The starting design is an antibody Fv that sits against 2,3-diketo-5-methylthiopentyl-1-phosphate enolase through all three VH CDRs and CDR-L1 of VL. Every structure and binding effect described here is computed rather than measured.

Target sequence: MKVMNYIDVPPETIEEGARGVQIRWIITEEMGAKNFVMRHFEISPEGYTPLHSHDWEHEVFILNGNGIIVGDGAEKPFGQGDVIFVTGNELHQFKNSGDKTLSLLCLIPSKERCNL

Starting design: VH: EVQLVESGGGLVQPGGSLRLSCAASGFTLRSFSTNWVRQAPGKGLEWVGEIRSRMNLGTTHYAESVKGRFTISRDDSKNSLYLQMNSLKTEDTAVYYCARLAVMQGKPDDPDYNKSPWGQGTTVTVSS VL: DIVMTQTPLSLSVTPGQPASISCKSSQSLDYGKKYVFLNWVLQKPGQSPQRLIYEASNRDSGVPDRFSGSGSGTDFTLKISRVEAEDVGVYYCMQGLKLYTFGQGTKLEIK

This is the structural model for those sequences.
Amino acid sequence: MKVMNYIDVPPETIEEGARGVQIRWIITEEMGAKNFVMRHFEISPEGYTPLHSHDWEHEVFILNGNGIIVGDGAEKPFGQGDVIFVTGNELHQFKNSGDKTLSLLCLIPSKERCNL
Amino acid sequence: EVQLVESGGGLVQPGGSLRLSCAASGFTLRSFSTNWVRQAPGKGLEWVGEIRSRMNLGTTHYAESVKGRFTISRDDSKNSLYLQMNSLKTEDTAVYYCARLAVMQGKPDDPDYNKSPWGQGTTVTVSS
Amino acid sequence: DIVMTQTPLSLSVTPGQPASISCKSSQSLDYGKKYVFLNWVLQKPGQSPQRLIYEASNRDSGVPDRFSGSGSGTDFTLKISRVEAEDVGVYYCMQGLKLYTFGQGTKLEIK
């Protein structure tokens, strides 16, 4: 088993269609996670993730901050402690609506499970 | 400067195989969705397939006409995209382009959003 | 499986006159109130394709203001207010909502 602090995973900037977004790939297939992947996101004020869809779901836990999810033809606010489920093939975008860094955990299926 | 350069086109017999390459410069391929688009002689543009960014797990999608025969891959160490074409048919004869199609991504003033490079194309001829 | 249909497929225009190209999708390309998954692409003779308009109405860098895109839902239009010789080529609409699909293309020629 492995225990580590997420801060020690180098962040990567999301470029395509995003603003002010840092991702950390904290638990991955390369570590032996066969079924799902855990990612950490930081979204600066006025930042947003890409508006896109894919055939896998997101399971999201809001760690800190406030935002808006664009999806299902609507916009819904969220805050610290909220959980968000995004179904497969649903267009979605996370936006920071606050003045502090928005942080969240995002779990998705592994690439192998998406190809099944 | 953001560029894509295709190579590997040529003459091949029906049933044969060919691998096309697309070298990117000025941007990191794994950070973007990249596509193959083809154009048969005297015809319009036809989307062939995509490979998505690492954020989207590098998943691939294909047009029905090529599914099962063509495979898109990316080599991050070489910043290069590949199209492996197997079981080639005469109707696969075309100029093949790699491109960032960039249909929707939000802000007009974002430098990465506003770039939609296409390569010069490489010609594949499938003939006896 | 979004089908893109362009009309006309060929257009011959006297220099200085306007031109209009229609594009219809089999499904709405809108998402919410402000997102539209429609681009226009131009292929000039002997050249690679290049994006002209993104998100239905936004001109790419370096595109003259005589080009304008409009529309929403399933109906889209590209207009050229006054055609010039350099505008010859094939114009494609393209959807990016569900994978990608190009229209058949509209060949613009000078009369």
């Amino acid at each position: 088993m492995k225990v580590m602090n997420y801060i020690d995973v180098p962040p990567e900037t999301i470029e395509e269609g995003a603003r002010g977004v840092q991702i950390r790939w904290i638990i991955t297939e390369e570590m032996g996670a066969k079924n799902f992947v855990m990612r950490h996101f930081e979204i600066s004020p006025e930042g947003y993730t890409p508006l896109h869809s894919h055939d896998w779901e997101h399971e999201v836990f809001i760690l800190n901050g406030n935002g808006i999810i664009v999806g299902d033809g609507a916009e819904k606010p969220f805050g610290q402690g909220d959980v968000i489920f995004v179904t497969g093939n649903e267009l979605h975008q996370f936006k920071n609506s606050g003045d502090k860094t928005l942080s969240l955990l995002c779990l998705i299926p592994s690439k192998e499970r998406c190809n099944l | 400067e953001v560029q894509l350069v295709e190579s590997g086109g040529g003459l091949v017999q029906p049933g044969g195989s060919l691998r096309l390459s697309c070298a990117a410069s000025g941007f990191t391929l794994r950070s973007f969705s990249t596509n193959w688009v083809r154009q048969a002689p005297g015809k319009g543009l036809e989307w062939v397939g995509e490979i998505r960014s690492r954020m989207n797990l590098g998943t691939t999608h294909y047009a029905e006409s090529v599914k099962g025969r063509f495979t898109i891959s990316r080599d991050d160490s070489k910043n290069s995209l590949y199209l492996q074409m197997n079981s080639l048919k005469t109707e696969d004869t075309a100029v093949y382009y790699c491109a960032r199609l960039a249909v929707m991504q939000g802000k007009p003033d974002d430098p990465d959003y506003n770039k939609s490079p296409w390569g010069q194309g490489t010609t594949v001829t499938v003939s006896s | 499986d979004i089908v893109m249909t362009q009309t006309p497929l060929s257009l011959s225009v006297t220099p200085g006159q306007p031109a209009s190209i229609s594009c219809k999708s089999s499904q709405s390309l809108d998402y919410g109130k402000k997102y539209v998954f429609l681009n226009w692409v131009l292929q000039k003779p002997g050249q690679s394709p290049q994006r002209l308009i993104y998100e239905a109405s936004n001109r790419d860098s370096g595109v003259p203001d005589r080009f304008s895109g409009s529309g929403s839902g399933t109906d889209f239009t590209l207009k050229i207010s006054r055609v010039e010789a350099e505008d010859v080529g094939v114009y494609y609409c393209m959807q990016g909502l569900k994978l990608y699909t190009f229209g058949q293309g509209t060949k613009l020629e000078i009369k």

Numbering is sequential along each chain, and residues not marked VH or VL belong to the target. CDR-H1 rests on the acidic loop carrying Glu15 and Glu16, while CDR-H2 lies against a largely hydrophobic surface that includes Ile14, Trp25, Phe41 and Trp56. CDR-H3 reaches Tyr48 and Leu51, and CDR-L1 meets Leu51, Leu91 and the turn around Asp72. This design is the initial baseline.

The first design combines VH M55I and VL Y31S. VH Met55 nestles among Ile14, Phe41, Pro50 and His52, while VL Tyr31 contacts Leu51, Gly71 and Leu91 and hydrogen-bonds to the target backbone. Predicted binding is weaker, and the baseline stands. No reliable pose emerges, but a poorly fitting β-branched side chain or the lost aromatic ring could be responsible.

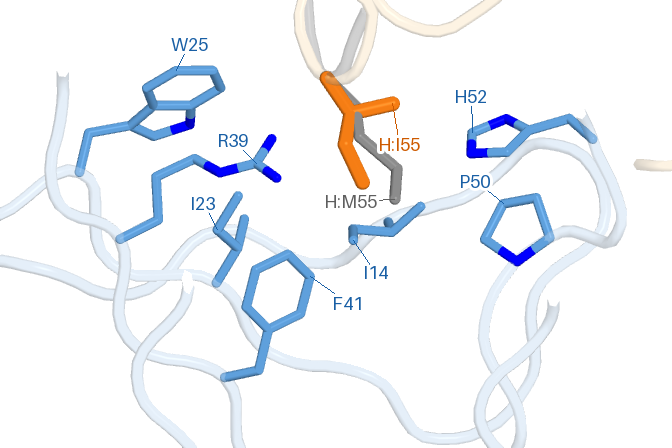
VH M55I near Ile14, Phe41, Pro50 and His52, with the old side chain gray, the new one orange and target residues blue. Only one of the repeated predictions is pictured each time, with dashes for its possible hydrogen bonds; a bond that most other predictions lack is treated as absent in the text.

Next come VH S31H and VH T59F, replacing a serine that hydrogen-bonds to Glu15 and a threonine that leans on Trp56. The pair is predicted to weaken binding and is dropped. Histidine keeps the Glu15 bond, and phenylalanine additionally reaches Lys111 and Cys114, so the contacts do not explain the decline.

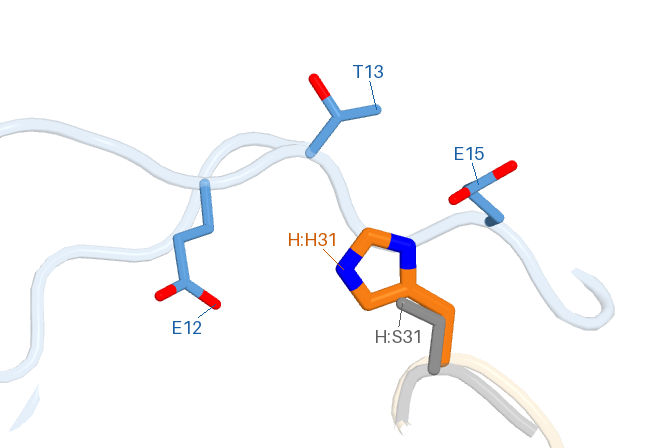
VH S31H beside Glu12, Thr13 and Glu15.

VH R30K and VL Y35N alter an arginine paired with Glu12 and a tyrosine that touches Leu51 and hydrogen-bonds to Gln93. Predicted binding is essentially unchanged, and the baseline stays. Of these interactions only the Leu51 contact survives, suggesting that the two polar links contribute little here.

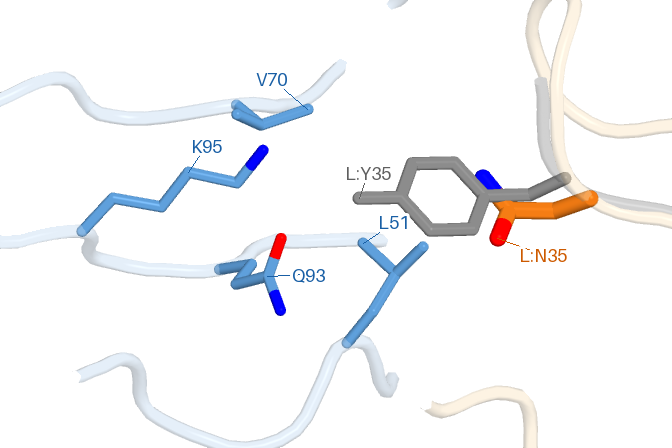
VL Y35N with Leu51, Val70, Gln93 and Lys95.

VH F32D replaces a ring lying across Glu15 and Glu16, and VH S53D a serine that grazes Glu16. The predicted effect is strongly negative. The pose is uncertain, but new carboxylates beside these glutamates probably bring repulsion on top of the lost packing.

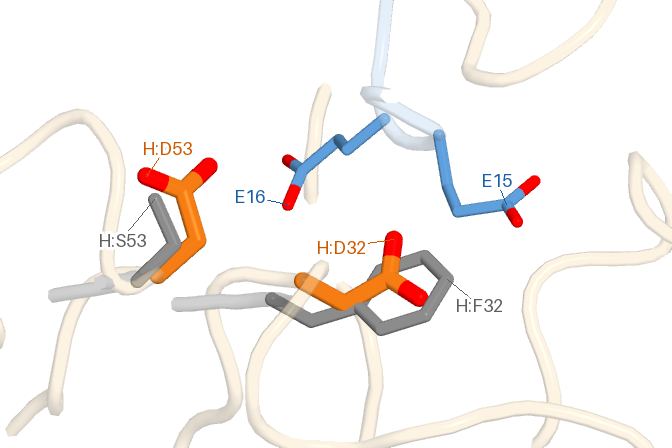
VH F32D and VH S53D next to Glu15 and Glu16.

Another design pairs VH R54K with VL G32L. The arginine forms a salt bridge with Glu12 and rests on Trp25, whereas the glycine has no lasting contact. Predicted binding is much stronger, and this becomes the baseline. Lysine preserves both of the arginine's interactions, and leucine now covers Gly73, Ala74 and Glu75. Neighboring VL Tyr31 trades Leu51 for Val70 and Gly73. The added packing is the likelier cause, although neither mutation is tested alone.

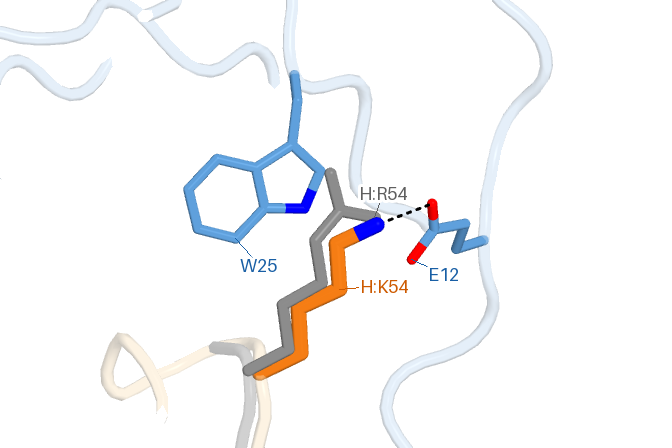
VH R54K with Glu12 and Trp25.

VH M104A trims a side chain that only brushes Leu51, while VL K34D reverses a charge that now pairs with Glu75 and lies near Lys95. Together they are predicted to weaken binding and are not kept. Alanine makes no persistent contact, and aspartate faces Glu75 with a like charge. Pairing with Glu75 may therefore matter more than avoiding Lys95.

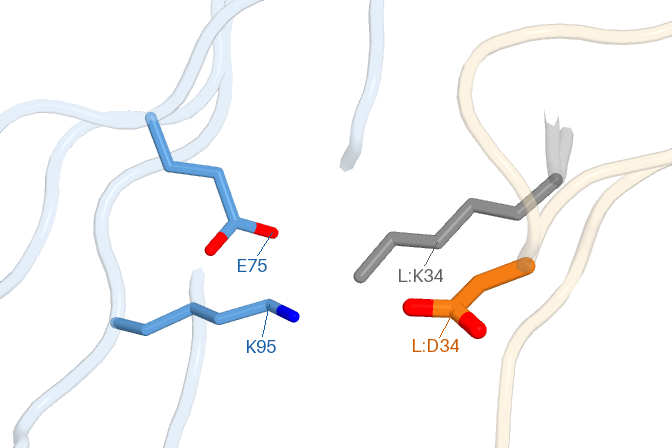
VL K34D with Glu75 and Lys95.

In CDR-H1, VH F32L and VH S33F change the ring on Glu15 and Glu16 and a serine that hydrogen-bonds to Glu16 through both backbone and side chain. Predicted binding is much weaker. With no dependable pose, one can only infer that leucine replaces the flat ring poorly or that phenylalanine crowds the serine's site.

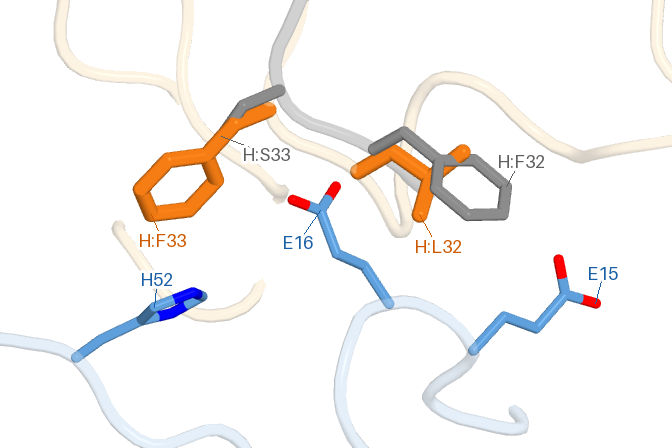
VH F32L and VH S33F near Glu15, Glu16 and His52.

VH S33Q changes the same Glu16-bound serine, and VL L32Q the leucine on Gly73, Ala74 and Glu75. This design is predicted to weaken binding greatly, and it cannot be placed with confidence. Glutamine may be too long for the first site, too polar for the second, or both.

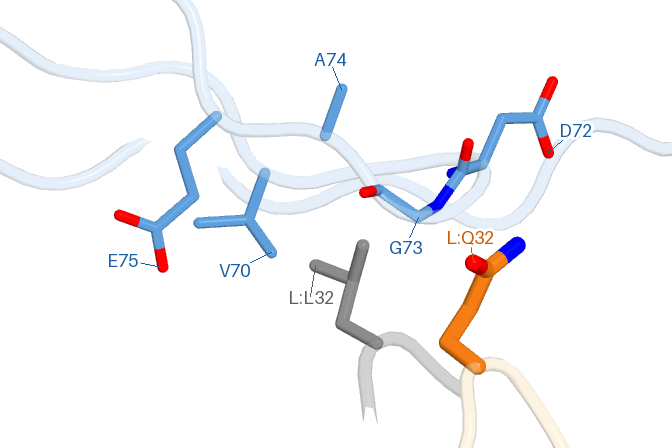
VL L32Q beside Val70, Asp72, Gly73, Ala74 and Glu75.

In CDR-H2, VH M55L and VH N56T replace the methionine on Ile14, Phe41, Pro50 and His52 and an asparagine that hydrogen-bonds to His52 and touches Trp56. The predicted effect is positive, and both mutations join the baseline. Leucine retains Ile14, Phe41, Pro50 and a backbone hydrogen bond to Arg39, and threonine stays on Trp56. Both release His52, and VH Lys107 leaves Tyr48, so added contacts do not explain the gain. Leucine may fill the hydrophobic site with less flexibility than methionine and without isoleucine's branch near the backbone.

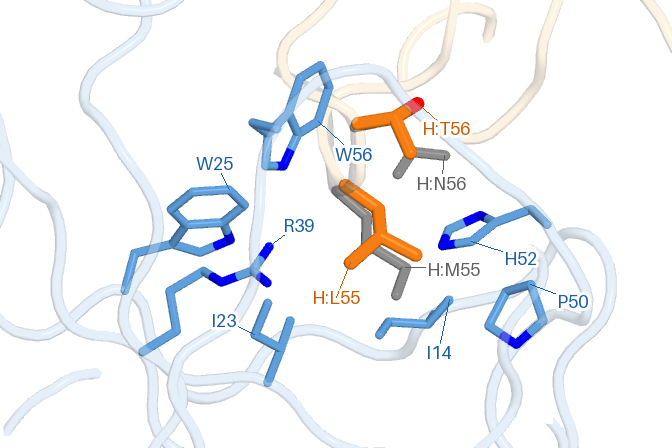
VH M55L and VH N56T among Ile14, Trp25, Arg39, Pro50, His52 and Trp56.

VH S31N and VH Y113S both lie by Glu15, which the serine hydrogen-bonds to and the tyrosine scarcely reaches. Predicted binding is stronger, making this the baseline. VH Asn31 keeps the bond, VH Ser113 adds its own, and other CDR-H3 residues gain contacts with Gly17, Gly20 and Tyr48. Removing the bulky ring may let that loop settle closer, though the two contributions cannot be separated.

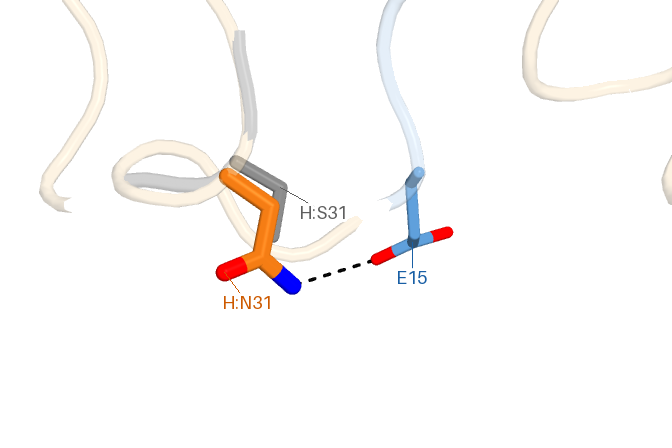
VH S31N beside Glu15.

VH R52V and VH K54V replace an arginine bonded to the Ser53 backbone and the lysine on Glu12 and Trp25. The predicted effect is sharply negative. VH Val52 has no stable contact, and VH Val54 merely skims Trp25. Short, nonpolar side chains presumably cannot stand in for the hydrogen bond and salt bridge.

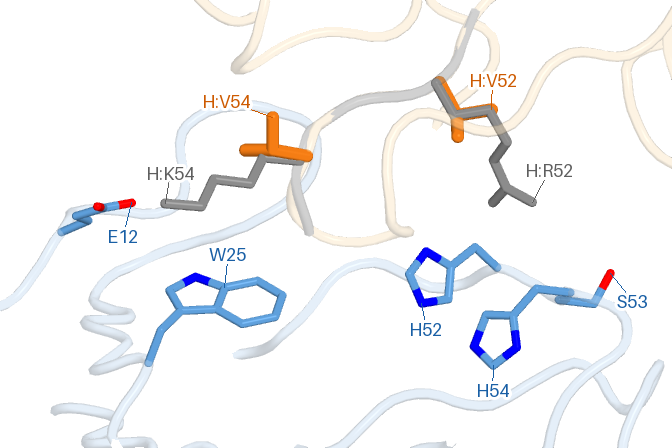
VH R52V and VH K54V with Glu12, Trp25, His52, Ser53 and His54.

The next design carries VH T59K and VL L32W, enlarging the threonine on Trp56 and the leucine spanning Gly73 to Glu75. Predicted binding is far weaker. Lysine gains a salt bridge with Asp55 and a bond to the Cys114 backbone, but VH Leu57 loses its backbone bond to Lys111. Tryptophan contacts only Gly73, and VL Tyr31 shifts back toward its original partners. An oversized ring is a plausible cause, though the lysine may share the blame.

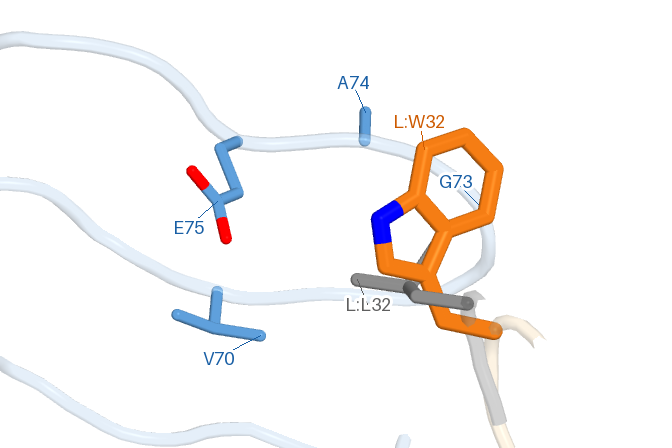
VL L32W near Val70, Gly73, Ala74 and Glu75.

In CDR-H3, VH P108T changes a proline lightly touching Glu15, Ala18 and Tyr48, and VH D110N neutralizes an aspartate close to Glu15. The predicted effect is about neutral, so neither is adopted. The like-charge pairing disappears, but so do the loop's contacts with Gly17, Gly20 and Leu51, and these changes may cancel.

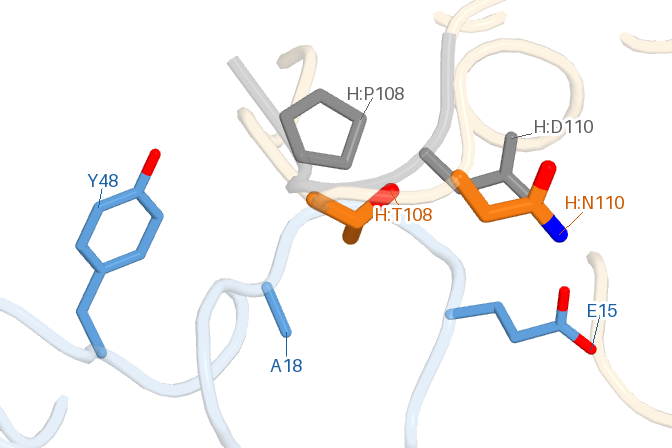
VH P108T and VH D110N with Glu15, Ala18 and Tyr48.

VH F32K puts a positive charge in place of the ring on Glu15 and Glu16, while VL L32Q replaces the leucine along Gly73 to Glu75. The combination is predicted to weaken binding severely and yields no trustworthy pose. Any attraction to the glutamates apparently fails to offset the loss of two hydrophobic side chains.

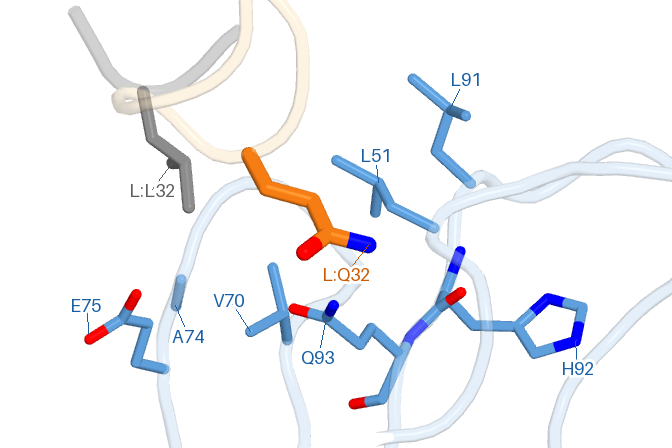
VL L32Q laid onto the baseline pose, with Leu51, Val70, Ala74, Glu75 and Leu91.

VH F32H and VH R52H substitute histidines for the same ring on Glu15 and Glu16 and for the arginine bonded to Ser53. Predicted binding is much weaker. VH His32 hydrogen-bonds to Glu15 but gives up the packing, and VH His52 hardly reaches Ser53. Histidine may be too polar at one position or too short at the other.

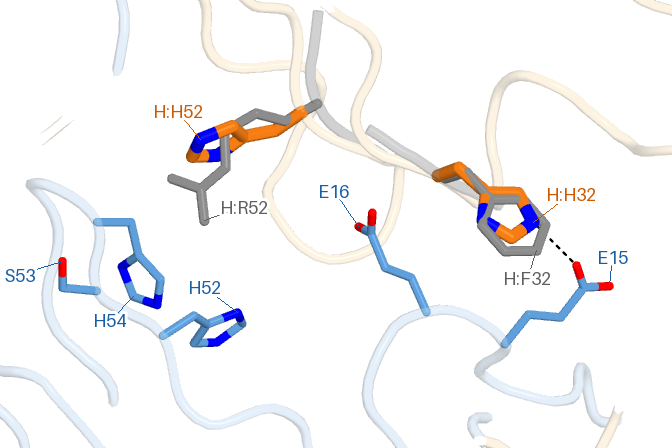
VH F32H and VH R52H near Glu15, Glu16, His52, Ser53 and His54.

The best design overall carries VH S31N, R54K, M55L, N56T and Y113S together with VL G32L. Its predicted binding is much stronger than that of the start, and its interface is modelled with confidence.

Final design: VH: EVQLVESGGGLVQPGGSLRLSCAASGFTLRNFSTNWVRQAPGKGLEWVGEIRSKLTLGTTHYAESVKGRFTISRDDSKNSLYLQMNSLKTEDTAVYYCARLAVMQGKPDDPDSNKSPWGQGTTVTVSS VL: DIVMTQTPLSLSVTPGQPASISCKSSQSLDYLKKYVFLNWVLQKPGQSPQRLIYEASNRDSGVPDRFSGSGSGTDFTLKISRVEAEDVGVYYCMQGLKLYTFGQGTKLEIK

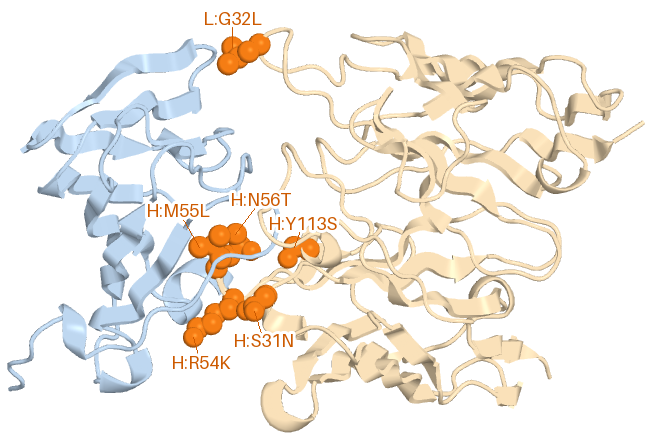
The final complex, with the target pale blue, the binder pale orange and side chains that differ from the start as orange spheres.

Against this target, the predictions favor medium-sized hydrophobic side chains in two places: leucine at VH 55 against Ile14, Phe41 and Pro50, and leucine at VL 32 along Gly73 to Glu75, beside VL Tyr31. At Glu15 and Glu16 they favor phenylalanine at VH 32, accompanied by small hydrogen-bonding residues at VH 31, 33 and 113. Long basic side chains suit VH 52, VH 54 and VL 34, where they reach the Ser53 backbone, Glu12 and Glu75, respectively.

Because the mutations come in pairs, each preference remains an inference. With that caution, the predictions argue against adding acids beside the target's glutamates, enlarging VH 33 or VH 59, shortening VH 52 and VH 54, or placing glutamine or tryptophan at VL 32. They do not reward a new salt bridge or hydrogen bond when it comes with the loss of well-fitted packing.